# Side-chain replacements in a minibinder against the XerC core-binding domain

The target was the core-binding domain of the tyrosine recombinase XerC from Bacillus licheniformis: ANVKNFLTLFIEYLQIEKNYSKYTIVGYISSIEDFERFLHVQGIKGFEDVTYPDVRIFLTEAHEKGLTRRTISKKISALRSFYKFLL

The starting design was a minibinder of 64 residues: MDRKEFLNLLFSLLDEGYSPEEIIEMIDNGEIEVSKDNRIYVSALYINSQMGESVEEIKEFFEQ

Modelled complex:
Amino acid sequence: ANVKNFLTLFIEYLQIEKNYSKYTIVGYISSIEDFERFLHVQGIKGFEDVTYPDVRIFLTEAHEKGLTRRTISKKISALRSFYKFLL
Amino acid sequence: MDRKEFLNLLFSLLDEGYSPEEIIEMIDNGEIEVSKDNRIYVSALYINSQMGESVEEIKEFFEQ
Repeated sequence: ANVKNFLTLFIEYLQIEKNYSKYTIVGYISSIEDFERFLHVQGIKGFEDVTYPDVRIFLTEAHEKGLTRRTISKKISALRSFYKFLL
Repeated sequence: MDRKEFLNLLFSLLDEGYSPEEIIEMIDNGEIEVSKDNRIYVSALYINSQMGESVEEIKEFFEQ
């Protein structure tokens, strides 16, 4: 499936169903786009193909880039919310 | 094979005290077979394992 299509629908979900602020939505979008780029680099074709090592590598790379624990926690929360939407 | 059976197994293992990490190992070792249709639920479990959520919170995540 096209990641951009899912992201557009997810944004509408966050805006309409959850009534999240634009600040929260921007953060969620950024985190999911970072994850999408990571999947692309790894050759992973779909969100259903993500493995446990993939998740660990993604988070480790974020830490190595100097991102704070708070920022990494927000990325995890955004991904959790996105996977909830996809289910 | 079907989603309902897979989720029931997942919930049973969590209730029996298996951690998400232990369940992931059982899947990776082939002790639990996962059909193609259920792969997204396994990926979602991987994401949830990175959070400090209770068994109840994890089950609530999947109950929709």

The site on the target was largely helical. One stretch ran from the acidic Glu48 and Asp49 through Val50, Thr51 and Tyr52 to Val55, Arg56 and Leu59. Another set Ile76, Leu79, Tyr83, Leu86 and Leu87 beside the basic Arg80 and Lys84. All structures and outcomes described here were computed from models of the interface, not measured.

1. The replacements I40K and Q50A, both in binder helix 3, made predicted binding weaker. Neither this variant nor its parent could be placed reliably on the target, so no contact could explain the difference. The starting sequence remained the working design.

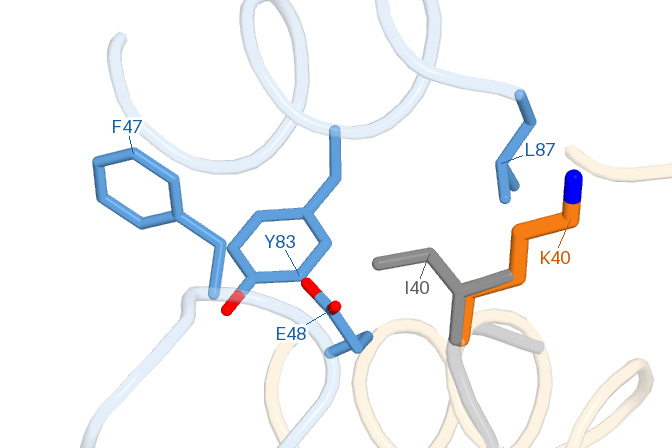
I40K near target Phe47, Glu48, Tyr83 and Leu87, with the old side chain in gray, the new one in orange and target residues in blue. Only one of the repeated predictions is pictured each time, with dashes for its possible hydrogen bonds; some don't hold up in repeat predictions, and the text doesn't count them.

2. With S43V in helix 3, the binder was predicted to bind far more tightly. It now took up a well-defined position, with Val43 against target Val50, Thr51 and Tyr83. Exchanging a polar hydroxyl for a branched hydrocarbon probably gave this mostly nonpolar patch a partner that was easier to bury. The variant became the working design.

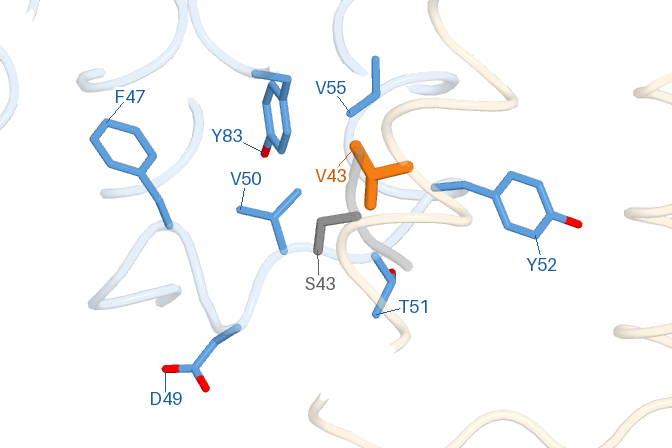
S43V among target residues including Val50, Thr51, Tyr52 and Tyr83.

3. The pair D28E and Y41E weakened predicted binding and was discarded. In binder helix 2, Asp28 had both lain against target Tyr52 and hydrogen-bonded to it, whereas Glu28 kept only the bond. In helix 3, Glu41 scarcely reached target Leu87, which the tyrosine had covered. Either loss of packing could have mattered, despite new contacts between binder Arg3 and that leucine.

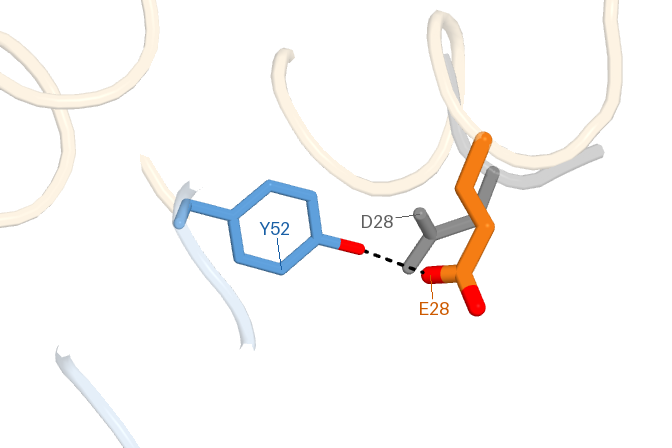
D28E beside target Tyr52.

4. Combining V43I with Q50E left predicted binding about the same, and the working design stood. Binder Ile43 retained the valine's partners and added target Tyr52, while Glu50 gave up the glutamine's contact with target Ile76. Gains and losses may have offset each other, or each may have been small.

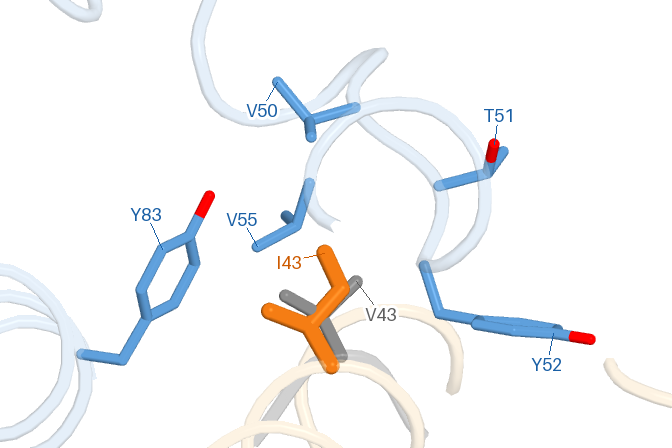
V43I with target Val50, Thr51, Tyr52, Val55 and Tyr83.

5. The N48F variant was predicted to bind more weakly and was set aside. Asn48, in binder helix 3, had formed a hydrogen bond with target Arg80. The phenyl ring could only rest against the arginine, apparently a poor substitute for the compact polar amide.

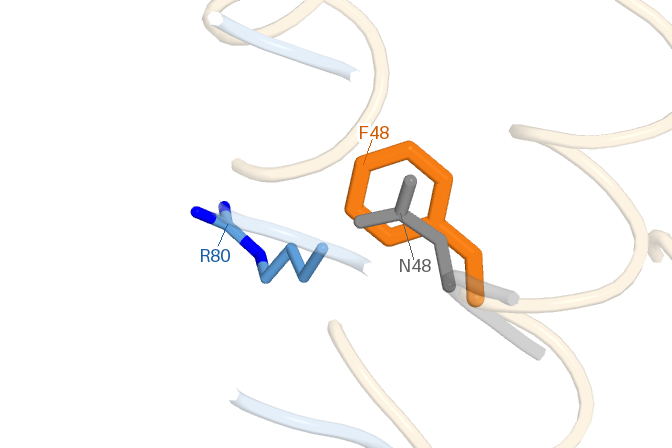
N48F next to target Arg80.

6. After I40R, predicted binding was weaker, so the binder kept Ile40. Both side chains lay against target Tyr83 and Leu87, although binder Phe61 lost touch with that tyrosine in the variant. A charged group was probably less suited than a hydrocarbon to this hydrophobic surface.

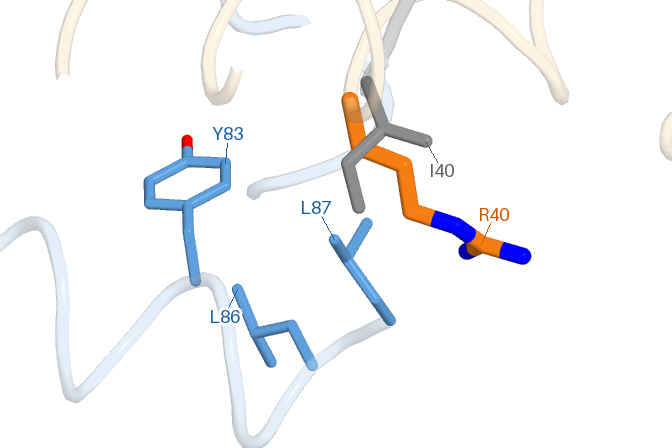
I40R with target Tyr83, Leu86 and Leu87.

7. Together, M51Y and Q64E gave weaker predicted binding, and neither was retained. Tyr51 in binder helix 3 met target Ile76, Ser77 and Arg80, just as the methionine had, and the binder's terminal residue only grazed target Lys84 in either form. The contacts did not account for the result.

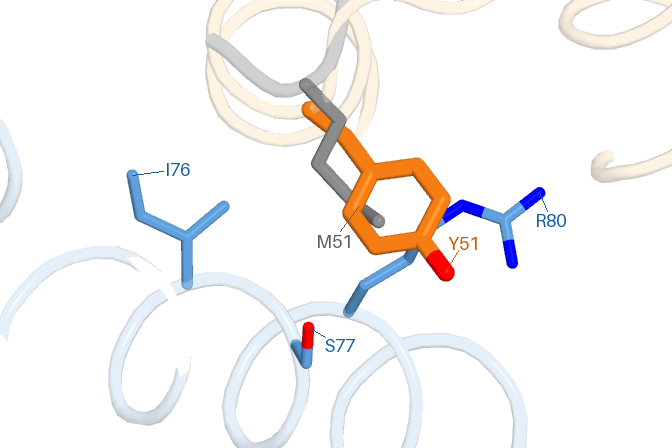
M51Y alongside target Ile76, Ser77 and Arg80.

8. E57S, in binder helix 4, made little difference to predicted binding and was not adopted. Glutamate and serine alike only brushed target Arg80. A salt bridge from binder Glu53 to that arginine disappeared, which suggested that the ion pair contributed little.

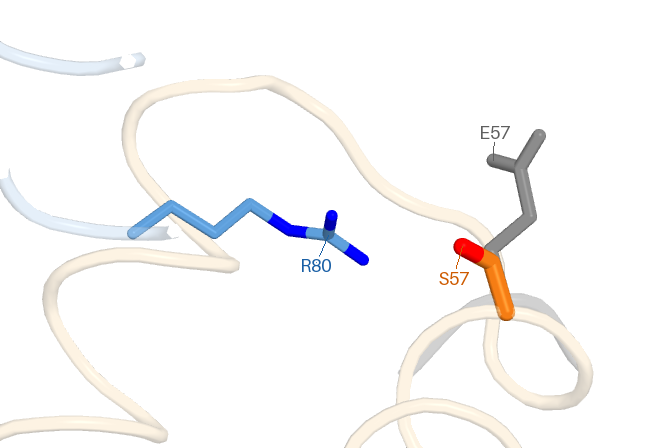
E57S near target Arg80.

9. The variant carrying I24L and E53A was predicted to bind more tightly and became the working design. Leu24 in binder helix 2 lay against target Tyr52, as the isoleucine had, while Ala53 in a binder loop gave up the salt bridge to target Arg80. Leucine may have fitted better, and ion pairs often barely repay the cost of shedding water. However, no new contact explained the gain, and neither replacement was tested alone.

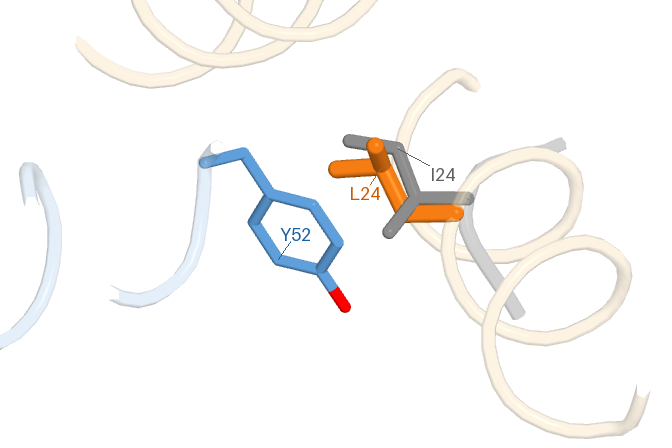
I24L beside target Tyr52.

10. Predicted binding was essentially unchanged by F62Y in helix 4. Binder Phe62 had packed against target Leu87, which the tyrosine hardly touched, so this contact seemed to be of minor importance. The phenylalanine stayed.

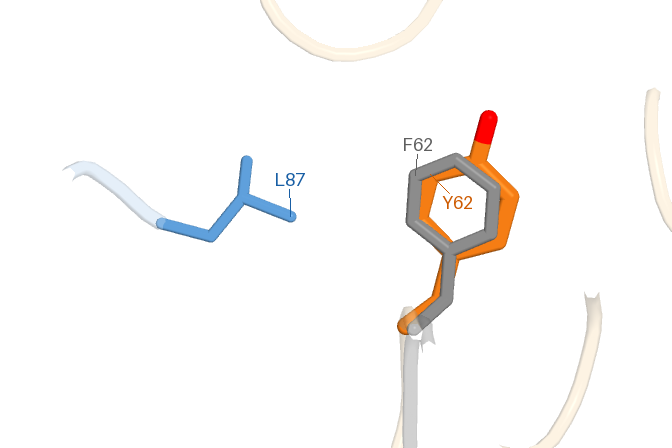
F62Y near target Leu87.

11. When V43R and I47V were made together, predicted binding was far weaker, and both were rejected. Binder Val43 had contacted target Val50, Thr51 and Tyr83, and binder Ile47, one helical turn along, had contacted target Leu79, Arg80 and Tyr83. The variant no longer had a dependable placement. A long charged side chain probably disrupted the first patch, and a shortened one may have underfilled the second, but their effects could not be separated.

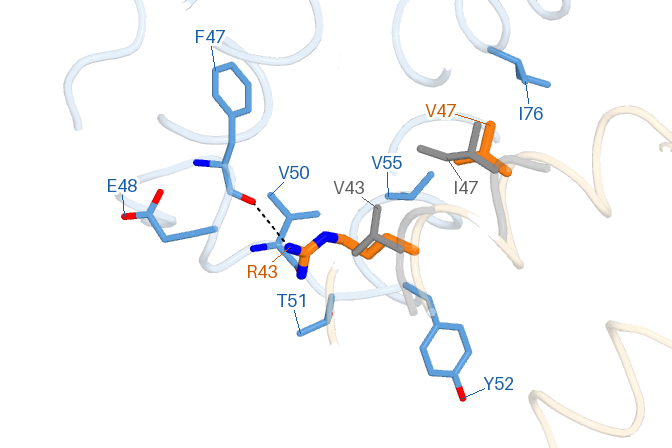
V43R and I47V with target residues including Val50, Thr51, Tyr52 and Ile76.

12. The R39H variant was predicted to bind about as tightly as the working design and was not kept. Arg39 in binder helix 3 had skimmed the target from Glu48 to Thr51, whereas histidine settled against the threonine. The closer contact brought no evident benefit.

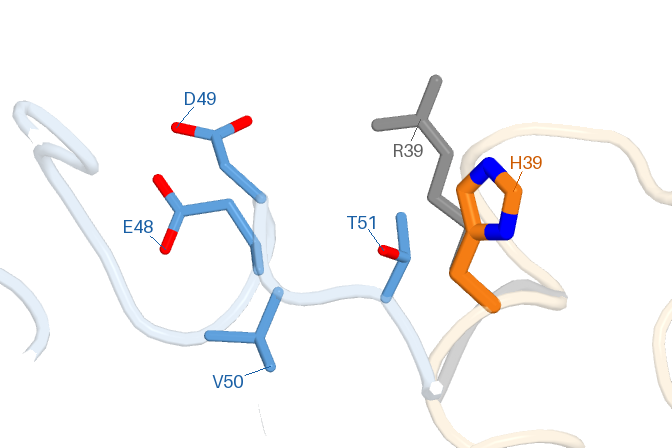
R39H with target Glu48, Asp49, Val50 and Thr51.

13. With E16Q and M51A, predicted binding was stronger, and both were carried forward. Binder residue 16, in helix 1, had no persistent target contact in either form. Ala51 in the binder largely withdrew from the methionine's partners, target Ile76 and Arg80, while binder Asn48 gained packing with that arginine and binder Phe61 with target Tyr83. The smaller side chain may have let its neighbours settle, though removal of the charge at position 16 could also have helped.

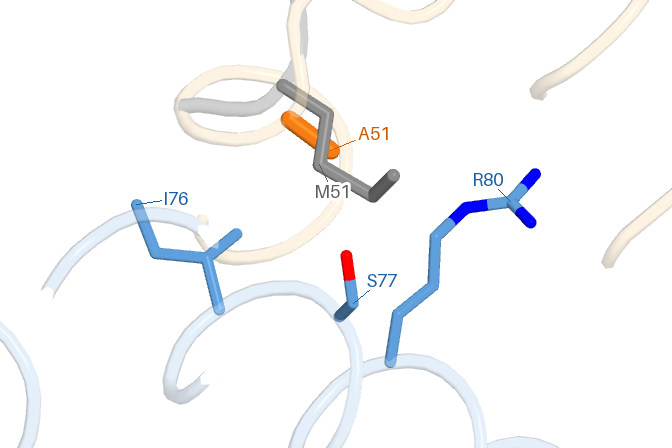
M51A alongside target Ile76, Ser77 and Arg80.

14. L24F had no appreciable effect on predicted binding, and the binder retained Leu24. Either side chain lay against target Tyr52, but binder Val43 lost its own contact with that tyrosine in the variant. An aromatic ring appeared to offer no advantage here.

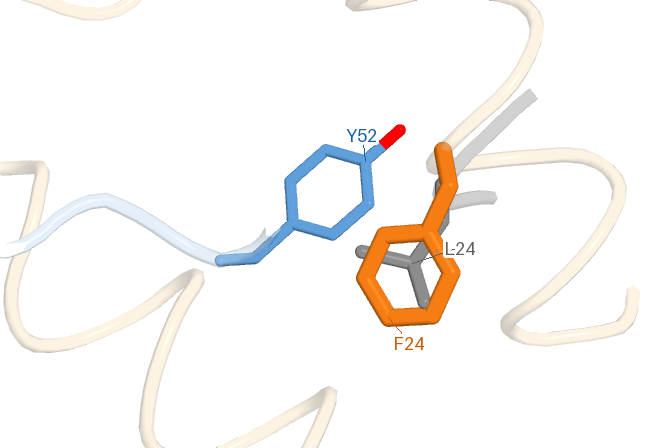
L24F beside target Tyr52.

15. The combination of N48E and F61Y was predicted to bind far more weakly and was discarded. Binder Glu48 exchanged the asparagine's hydrogen bond to target Arg80 for a salt bridge. Tyr61, in binder helix 4, kept the phenylalanine's contacts with target Arg80, Tyr83, Lys84 and Leu87, and added hydrogen bonds to the target backbone at Arg80 and Lys84. These apparent gains did not explain the outcome. One possibility was the cost of burying a new charge or hydroxyl.

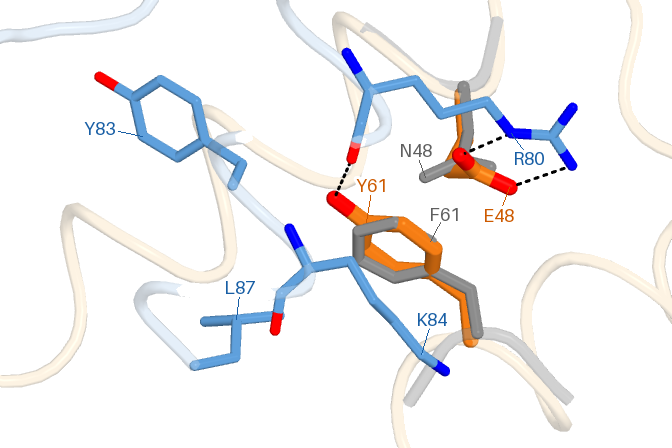
F61Y and N48E with target Arg80, Tyr83, Lys84 and Leu87.

16. I40M with Q50E left predicted binding much as it was, and neither was adopted. Binder Met40 kept the isoleucine's partners, target Tyr83 and Leu87, and also reached target Glu48 and Leu86. Binder Glu50 touched target Ile76, as the glutamine had. Position 40 thus seemed to tolerate another hydrophobic side chain.

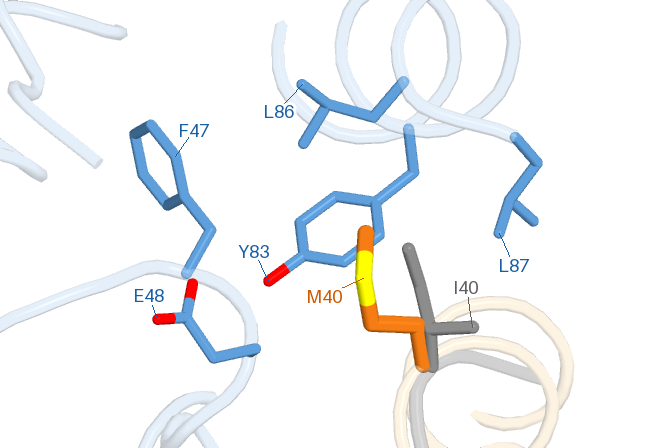
I40M among target Phe47, Glu48, Tyr83, Leu86 and Leu87.

17. Following Q16E and F62L, predicted binding was about level, and the working design stood. Binder residue 16 still had no lasting target contact, and Leu62 made only a glancing approach to the phenylalanine's partner, target Leu87. Restoring the glutamate without evident penalty pointed toward M51A as the source of the gain in variant 13, although the accompanying replacement left this uncertain.

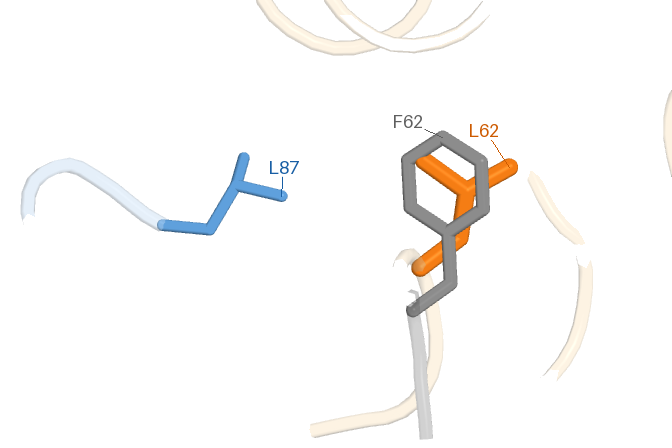
F62L near target Leu87.

The best design overall was variant 13, which carried E16Q, I24L, S43V, M51A and E53A. It had a confidently modelled interface and was predicted to bind far more tightly than the starting design. Its sequence was: MDRKEFLNLLFSLLDQGYSPEEILEMIDNGEIEVSKDNRIYVVALYINSQAGASVEEIKEFFEQ

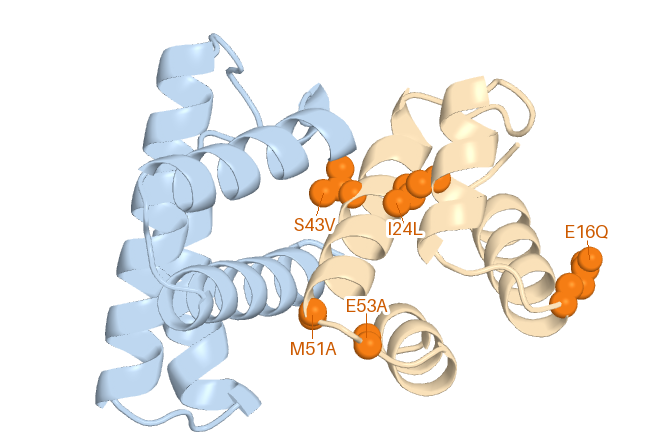
The whole final complex, with the target in pale blue, the binder in pale orange and side chains that differ from the start as orange spheres.

In the final model, binder helix 3 carried most of the interface. Its Val43 met target Val50, Thr51, Tyr52 and Tyr83, its Ile47 met target Leu79, Arg80 and Tyr83, and its Tyr46, never varied, met target Tyr52, Val55 and Arg56. Binder Leu24 and Asp28 also engaged target Tyr52, while binder Ile40, Tyr41 and Phe61 gathered around target Leu87.

The predictions most clearly favored a compact, branched hydrophobic residue at binder position 43, a nonpolar side chain at 40, and a neutral hydrogen-bonding asparagine at 48 facing target Arg80. On the less certain evidence of paired replacements, they favored Leu24, Asp28, Tyr41, Ile47 and Phe61 in the binder, with alanine at 51 and 53. They disfavored new charges against the target's hydrophobic patches and a bulky ring at binder position 48 or possibly 51, and they gave no sign that salt bridges to target Arg80 were worth pursuing.